The target is uridylate kinase, the enzyme that phosphorylates UMP to UDP, or possibly one domain of it. A nanobody meets it at a site where strands and helix ends are bordered by loops bearing aspartates and exposed backbone.

Target sequence: MKIDVVIKVGGSLGTWKGIGKLLDSIERWKGSTNVLVVPGGGVFADLVRAEYRRSRLSERAAHRMAVLAMDQYGLQLCDLASRAEPASSLNQVMQVIRGGRLPVYLPSRSLARRDPFKPSWEVTSDSIAAYIAGLVKADALLLLKSVDGIFARDPKIDPSAPLLPSVARSHLSRYSGVDREFGRWLNGIDCCWIINGTRQARVKEWLESGKTVGTCVVMRGVRQNKQD

Starting nanobody: DVQLQASGGGSVQAGGSLRLSCVASQNIFRTNLVGWYRQVPGSQRERVALIVNDYLIYAGSVEGRFTISRDNAKNSIYLQMNNLKPEDSAVYYCRAFGRGFYWGQGTQVTVSS

Folding the sequences together gives this model.
Amino acid sequence: MKIDVVIKVGGSLGTWKGIGKLLDSIERWKGSTNVLVVPGGGVFADLVRAEYRRSRLSERAAHRMAVLAMDQYGLQLCDLASRAEPASSLNQVMQVIRGGRLPVYLPSRSLARRDPFKPSWEVTSDSIAAYIAGLVKADALLLLKSVDGIFARDPKIDPSAPLLPSVARSHLSRYSGVDREFGRWLNGIDCCWIINGTRQARVKEWLESGKTVGTCVVMRGVRQNKQD
Amino acid sequence: DVQLQASGGGSVQAGGSLRLSCVASQNIFRTNLVGWYRQVPGSQRERVALIVNDYLIYAGSVEGRFTISRDNAKNSIYLQMNNLKPEDSAVYYCRAFGRGFYWGQGTQVTVSS
Repeated sequence: MKIDVVIKVGGSLGTWKGIGKLLDSIERWKGSTNVLVVPGGGVFADLVRAEYRRSRLSERAAHRMAVLAMDQYGLQLCDLASRAEPASSLNQVMQVIRGGRLPVYLPSRSLARRDPFKPSWEVTSDSIAAYIAGLVKADALLLLKSVDGIFARDPKIDPSAPLLPSVARSHLSRYSGVDREFGRWLNGIDCCWIINGTRQARVKEWLESGKTVGTCVVMRGVRQNKQD
Repeated sequence: DVQLQASGGGSVQAGGSLRLSCVASQNIFRTNLVGWYRQVPGSQRERVALIVNDYLIYAGSVEGRFTISRDNAKNSIYLQMNNLKPEDSAVYYCRAFGRGFYWGQGTQVTVSS
């Protein structure tokens, strides 16, 4: 048994009323695809950021707290969905799948044992999800965000900026929308997409055909540089 | 319920060419992730050539020598393999994504020096 797809549920989707229904629909739409959900940080990571600034926490402490925030958000997602279950190890992930339910990964335990990231705010849950996708040897990574994908310019600053239907992996750091280190963690991933998770028809379409409205990260020519 | 059947393998001397075909029982190859993998006994399957969102991706060891193509009218993908080397010897598998991940049975390619 193999994980085929990692789906990262962005933190901003936690305040969207449709998130529980989306997760249950993913469990139905996935068919025979083995899916692992990786949570973002949600409002819990927002609080860690605020406390980091106010209390002047060390980057090490803030990073560890942000990873714990991913666990908290994951537990929230499991409560909001009827067919999702938390899992803290690959063995638990496989048990959830065998039980016919959607596994939601709680990364804090495994990252406490081995954490490959430098503590910094340049690393976010996007990079952690990519690392987990590599660790479980998934073929594809889908990032669900509250915006349509990666834009030519930050759409909060320039609302007319066009959505980019594709971005080369080596060019990801040129754009907003994922953290600066994200592209470094995509080794071994064949297919990576960033789409708006509030547009449920797009999530369904991606699970059915592997494409939809959004941004495809193109791996062409990046055969092997793990150190960029 | 989707079946993928790969064919066109065989034995060839180094420097030779082969063309692999993979035919689907349904129209599955219009999807975003389709392509070819290969496996030597005792090793993991490795990517050879993929079509991802209409972009072509090749393993570096085959770039310039192998060409993937798709014919949606025939529900087929192909792998043209030129200038074959002994290290290209493997079982070649086709794959498609769509409401699941599907594998073909595989076709043996043997390249003798």

All structures and outcomes here are computed predictions, not laboratory measurements. Residues are numbered sequentially along each chain, without an antibody scheme, and every change is in the binder.

What happens when CDR1 takes R30Y and N32G together? Arg30 only grazes target Lys211, while Asn32 lies against target Trp193, Gly210 and Lys211 and hydrogen-bonds to the backbone of Ser209 and Gly210. Predicted affinity increases greatly, and this design becomes the parent, the base for further changes. Tyr30 makes a backbone hydrogen bond with Lys211, and Gly32 keeps only the bond to Ser209. Glycine may let the loop settle more comfortably, but this trial cannot divide the credit.

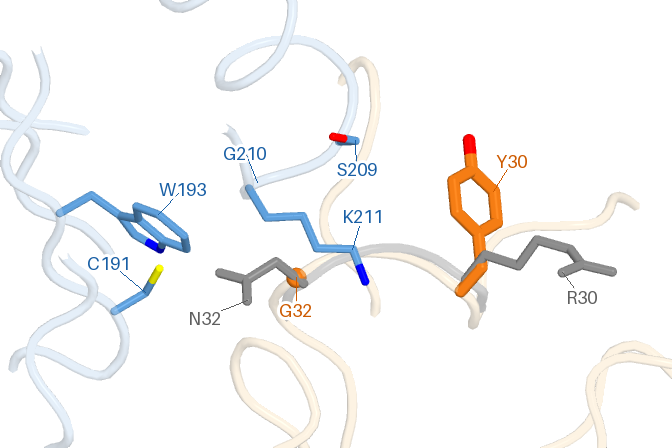
R30Y and N32G, with old side chains gray and new ones orange, beside target Trp193, Ser209 and Lys211 in blue. In every panel, a dashed line is a polar contact in that particular model; the description keeps to bonds found in a majority of the models.

How about G32Y with Y55I, where Gly32 holds that backbone bond and CDR2's Tyr55 hydrogen-bonds to target Ser166 and touches Val218? The pair comes out far behind in the prediction. Tyr32 spreads across target Cys191, Trp193, Gly210, Lys211 and Cys216, Ile55 meets target Gly221, and binder Asn53 loses its packing. Tyr32 may crowd out Asn53, though either change could be responsible.

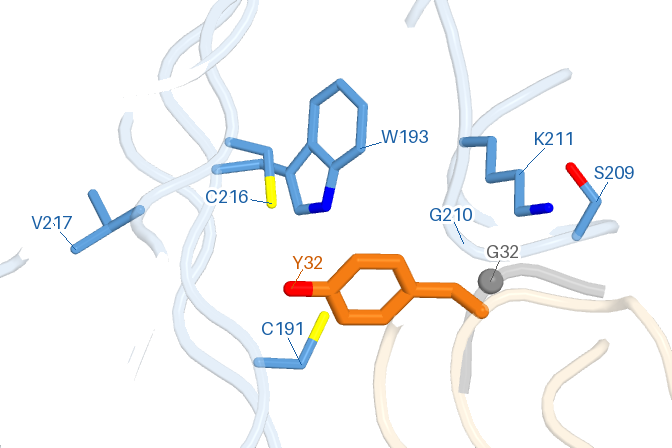
G32Y beside target Cys191, Trp193, Lys211 and Cys216.

And if Tyr55, with its contacts to target Ser166 and Val218, changes alone through Y55N? This is predicted to be helpful and joins the parent. Asn55 retains only the Val218 contact. A small polar residue may suit this spot, but the contacts do not explain the gain.

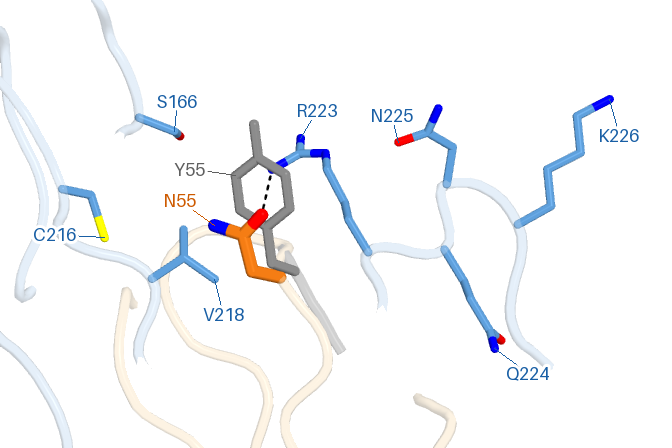
Y55N beside target Ser166 and Val218.

What does G100W do in CDR3, where Gly100 makes a backbone hydrogen bond to target Thr33? It is predicted to be very harmful. Trp100 finds no lasting contact, and binder Phe101 loses target Val5. The loop probably needs glycine's small size or flexibility to approach Thr33.

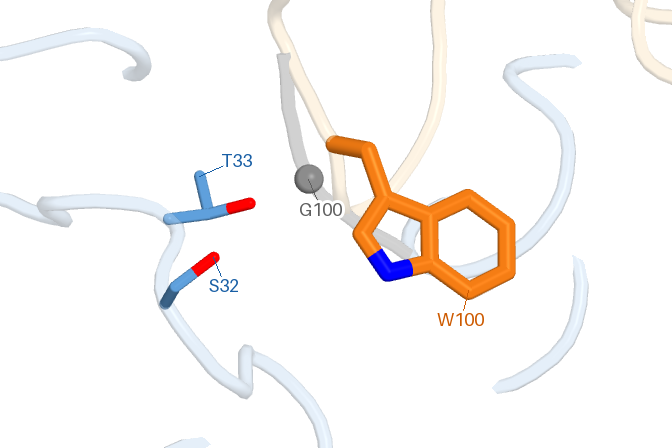
G100W near target Ser32 and Thr33.

Also in CDR3, Phe97 rests against target Trp206, Leu207, Ser209 and Gly210, so what comes of adding a hydroxyl with F97Y? The variant outperforms the parent in silico and replaces it. Tyr97 gives up Trp206 but hydrogen-bonds to target Thr33 and the Leu207 backbone. Binder Arg99 gains a backbone bond to target Ser32, while Phe101 loses some packing. The hydroxyl likely pays its way because polar partners lie within reach of the ring.

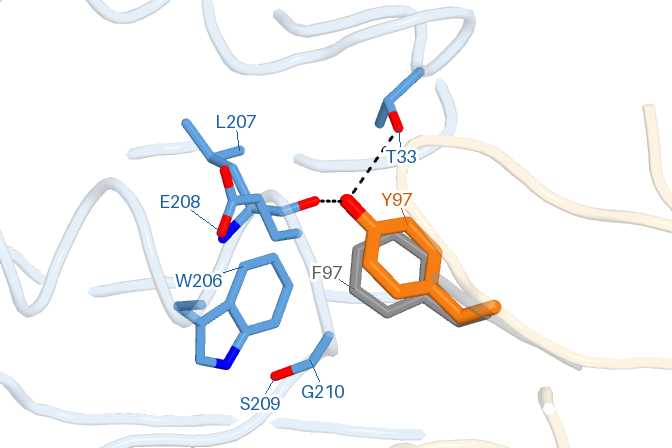
F97Y among target Thr33, Trp206, Leu207 and Ser209.

What if V52H, at a CDR2 valine touching target Cys191, accompanies G100Y, at the glycine bonded to target Thr33? Predicted affinity decreases sharply. The nanobody cannot be placed reliably, so there are no new contacts to interpret. Bulk at position 100 is a suspect, as with tryptophan, but His52 may contribute.

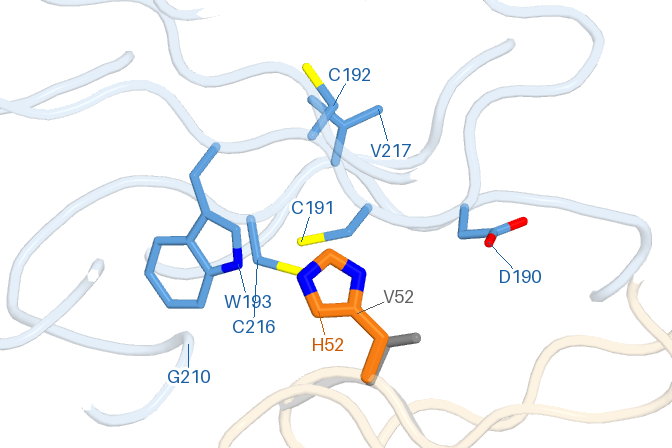
V52H near target Asp190, Cys191 and Trp193.

What follows when N53G removes the CDR2 side chain lying against target Trp193 and Cys216? The change is predicted to be neutral, and the parent keeps Asn53. Gly53 just brushes Trp193, suggesting that the asparagine's packing is worth little overall.

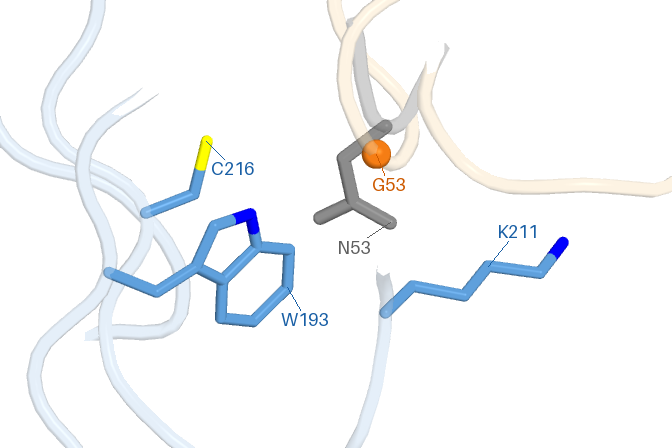
N53G beside target Trp193 and Cys216.

How does G32E fare, placing an acid where glycine makes only its backbone bond to target Ser209? It underperforms badly in silico. Glu32 keeps that bond and touches target Gly210 and Lys211, but forms no salt bridge. Fitting in a side chain and partly shielding its charge from water may both be costly.

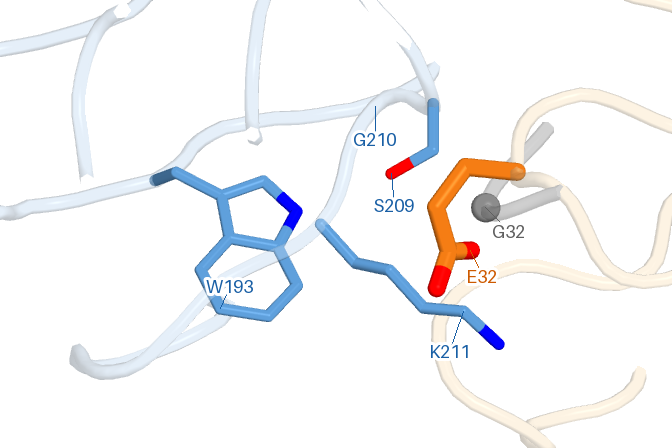
G32E beside target Ser209, Gly210 and Lys211.

What about a ring, through N53F, where Asn53 meets target Trp193 and Cys216? This comes out behind in the prediction. Phe53 keeps both partners and adds target Pro165 and Lys211. Since glycine is tolerated here, the likelier problem is excess bulk.

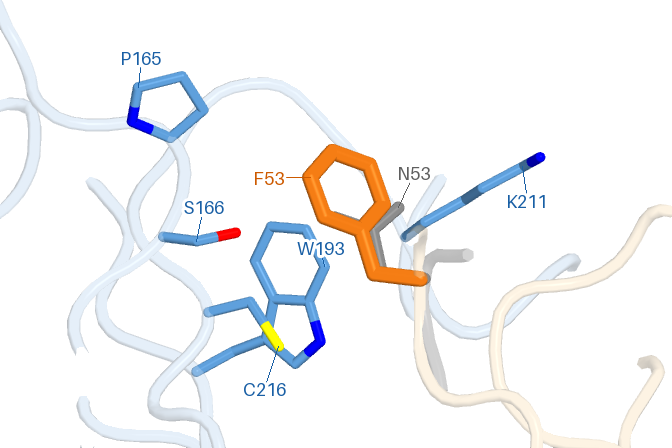
N53F among target Pro165, Trp193, Lys211 and Cys216.

Tyr30 and CDR2's Tyr58 make backbone hydrogen bonds with target Lys211 and Arg220 respectively, so what do Y30F and Y58G do together? They are predicted to be deleterious. Phe30 preserves its bond, whereas Gly58 loses Arg220 and only skims target Gly221. Glycine may loosen CDR2, although the missing hydroxyl at position 30 could also matter.

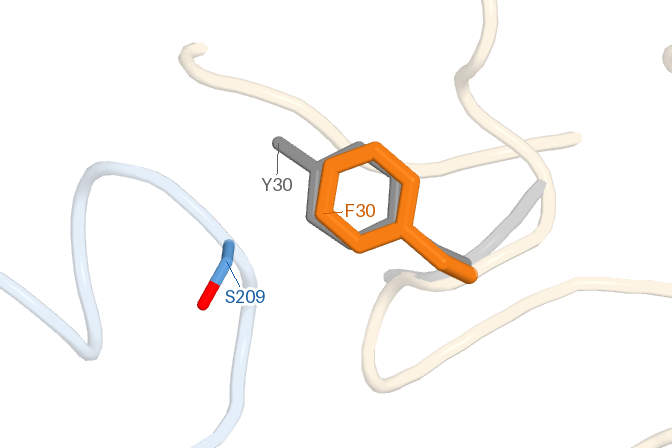
Y30F near target Ser209.

Where does the compact, polar threonine of G32T lead, starting from glycine's backbone bond to target Ser209? Predicted affinity decreases greatly. Yet Thr32 keeps that bond, touches target Cys191, and hydrogen-bonds to Trp193 and the Gly210 backbone. These contacts do not explain the loss; perhaps a branched side chain strains the loop.

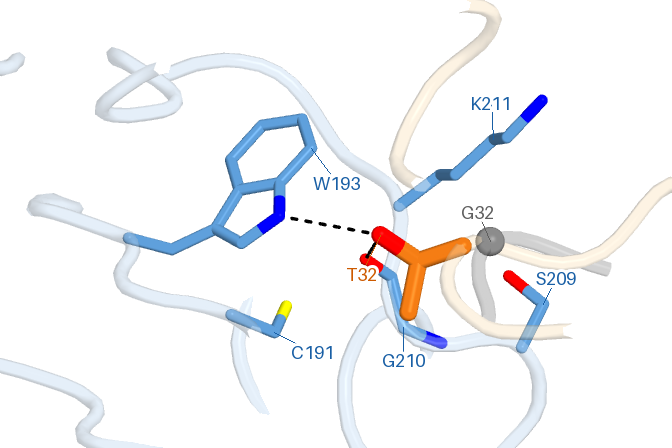
G32T beside target Cys191, Trp193 and Gly210.

What of T31D with R99T, when Thr31 leans on target Ser209 and Arg99 makes backbone bonds with target Ser32 and Glu208? The pair is predicted to be very harmful, and no dependable model of the complex emerges. Both changes make the binder more negative near Glu208, which could be unfavorable, but their effects cannot be separated.

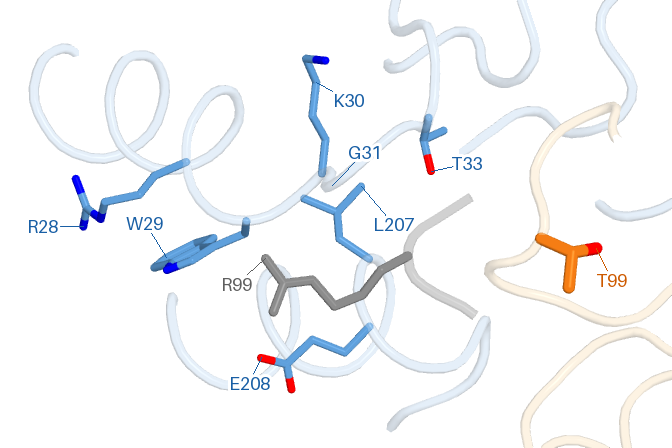
R99T, laid onto the parent's pose, near target Thr33, Leu207 and Glu208.

How does an imidazole behave in G32H, replacing the glycine bonded to target Ser209? It comes out far behind in the prediction. His32 keeps that bond and adds others to target Trp193 and the Gly210 backbone, while binder Phe101 loses target Asp139. As with the other replacements here, accommodating a side chain seems to cost more than its contacts return.

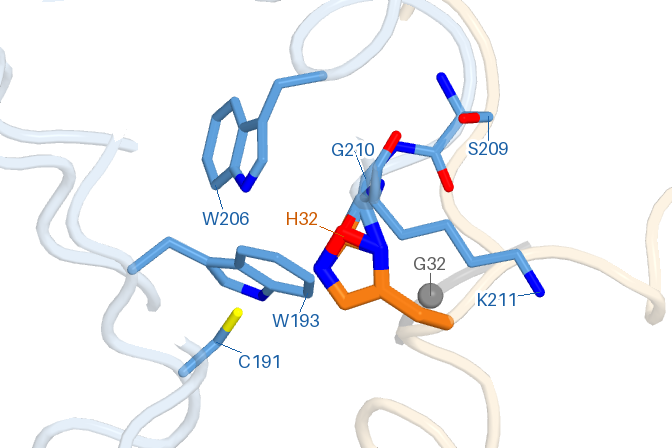
G32H beside target Trp193, Ser209 and Gly210.

What does R95Y bring, given that this CDR3 arginine forms a salt bridge with target Asp139 but sits near the target's positive Lys2? It is predicted to be strongly deleterious. Tyr95 hydrogen-bonds to target Asp190 instead. The lost salt bridge probably outweighs both the new bond and any relief from repulsion.

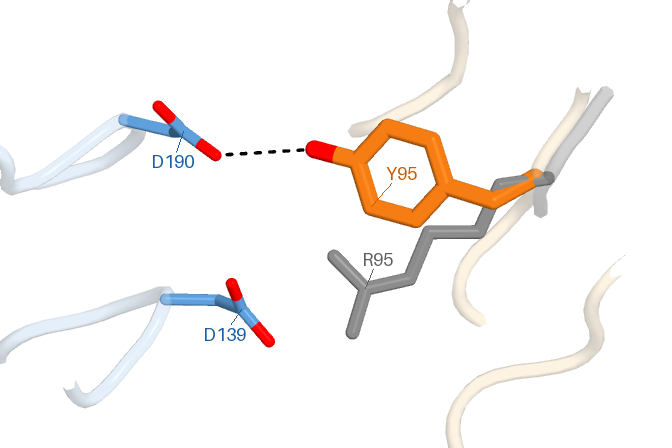
R95Y with target Asp139 and Asp190.

The best design carries R30Y, N32G, Y55N and F97Y, and comes out far ahead of the start in the prediction, with a confidently modelled interface.

Final nanobody: DVQLQASGGGSVQAGGSLRLSCVASQNIFYTGLVGWYRQVPGSQRERVALIVNDNLIYAGSVEGRFTISRDNAKNSIYLQMNNLKPEDSAVYYCRAYGRGFYWGQGTQVTVSS

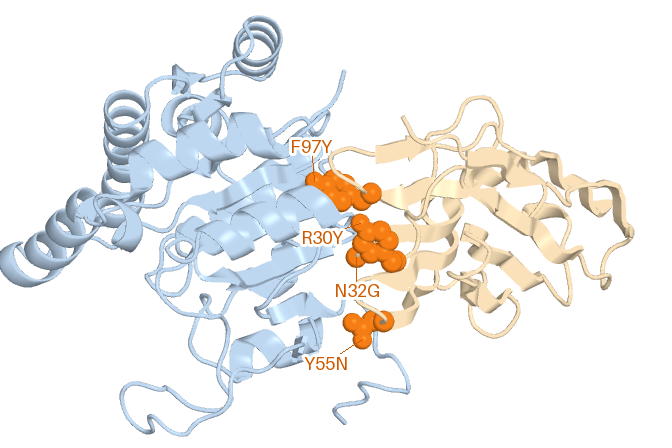
The final complex, with the target pale blue, the binder pale orange, and side chains that differ from the start as orange spheres.

So what does this target want from a binder? The predictions favor glycine at binder positions 32 and 100, where the backbone bonds to target Ser209 and Thr33. They favor tyrosine at 97, which combines packing with hydrogen bonds to target Thr33 and Leu207, arginine at 95 opposite target Asp139, and asparagine over tyrosine at 55. Tyr30 belongs to the best design, though its own contribution is unresolved. Framework residues Tyr37 and Arg47 engage target Asp190 but are never varied.

The predictions disfavor side chains at 32, bulky rings at 53 or 100, and giving up the Asp139 salt bridge. At this site they seem to reward a comfortable backbone fit and well-placed polar groups more than extra contact.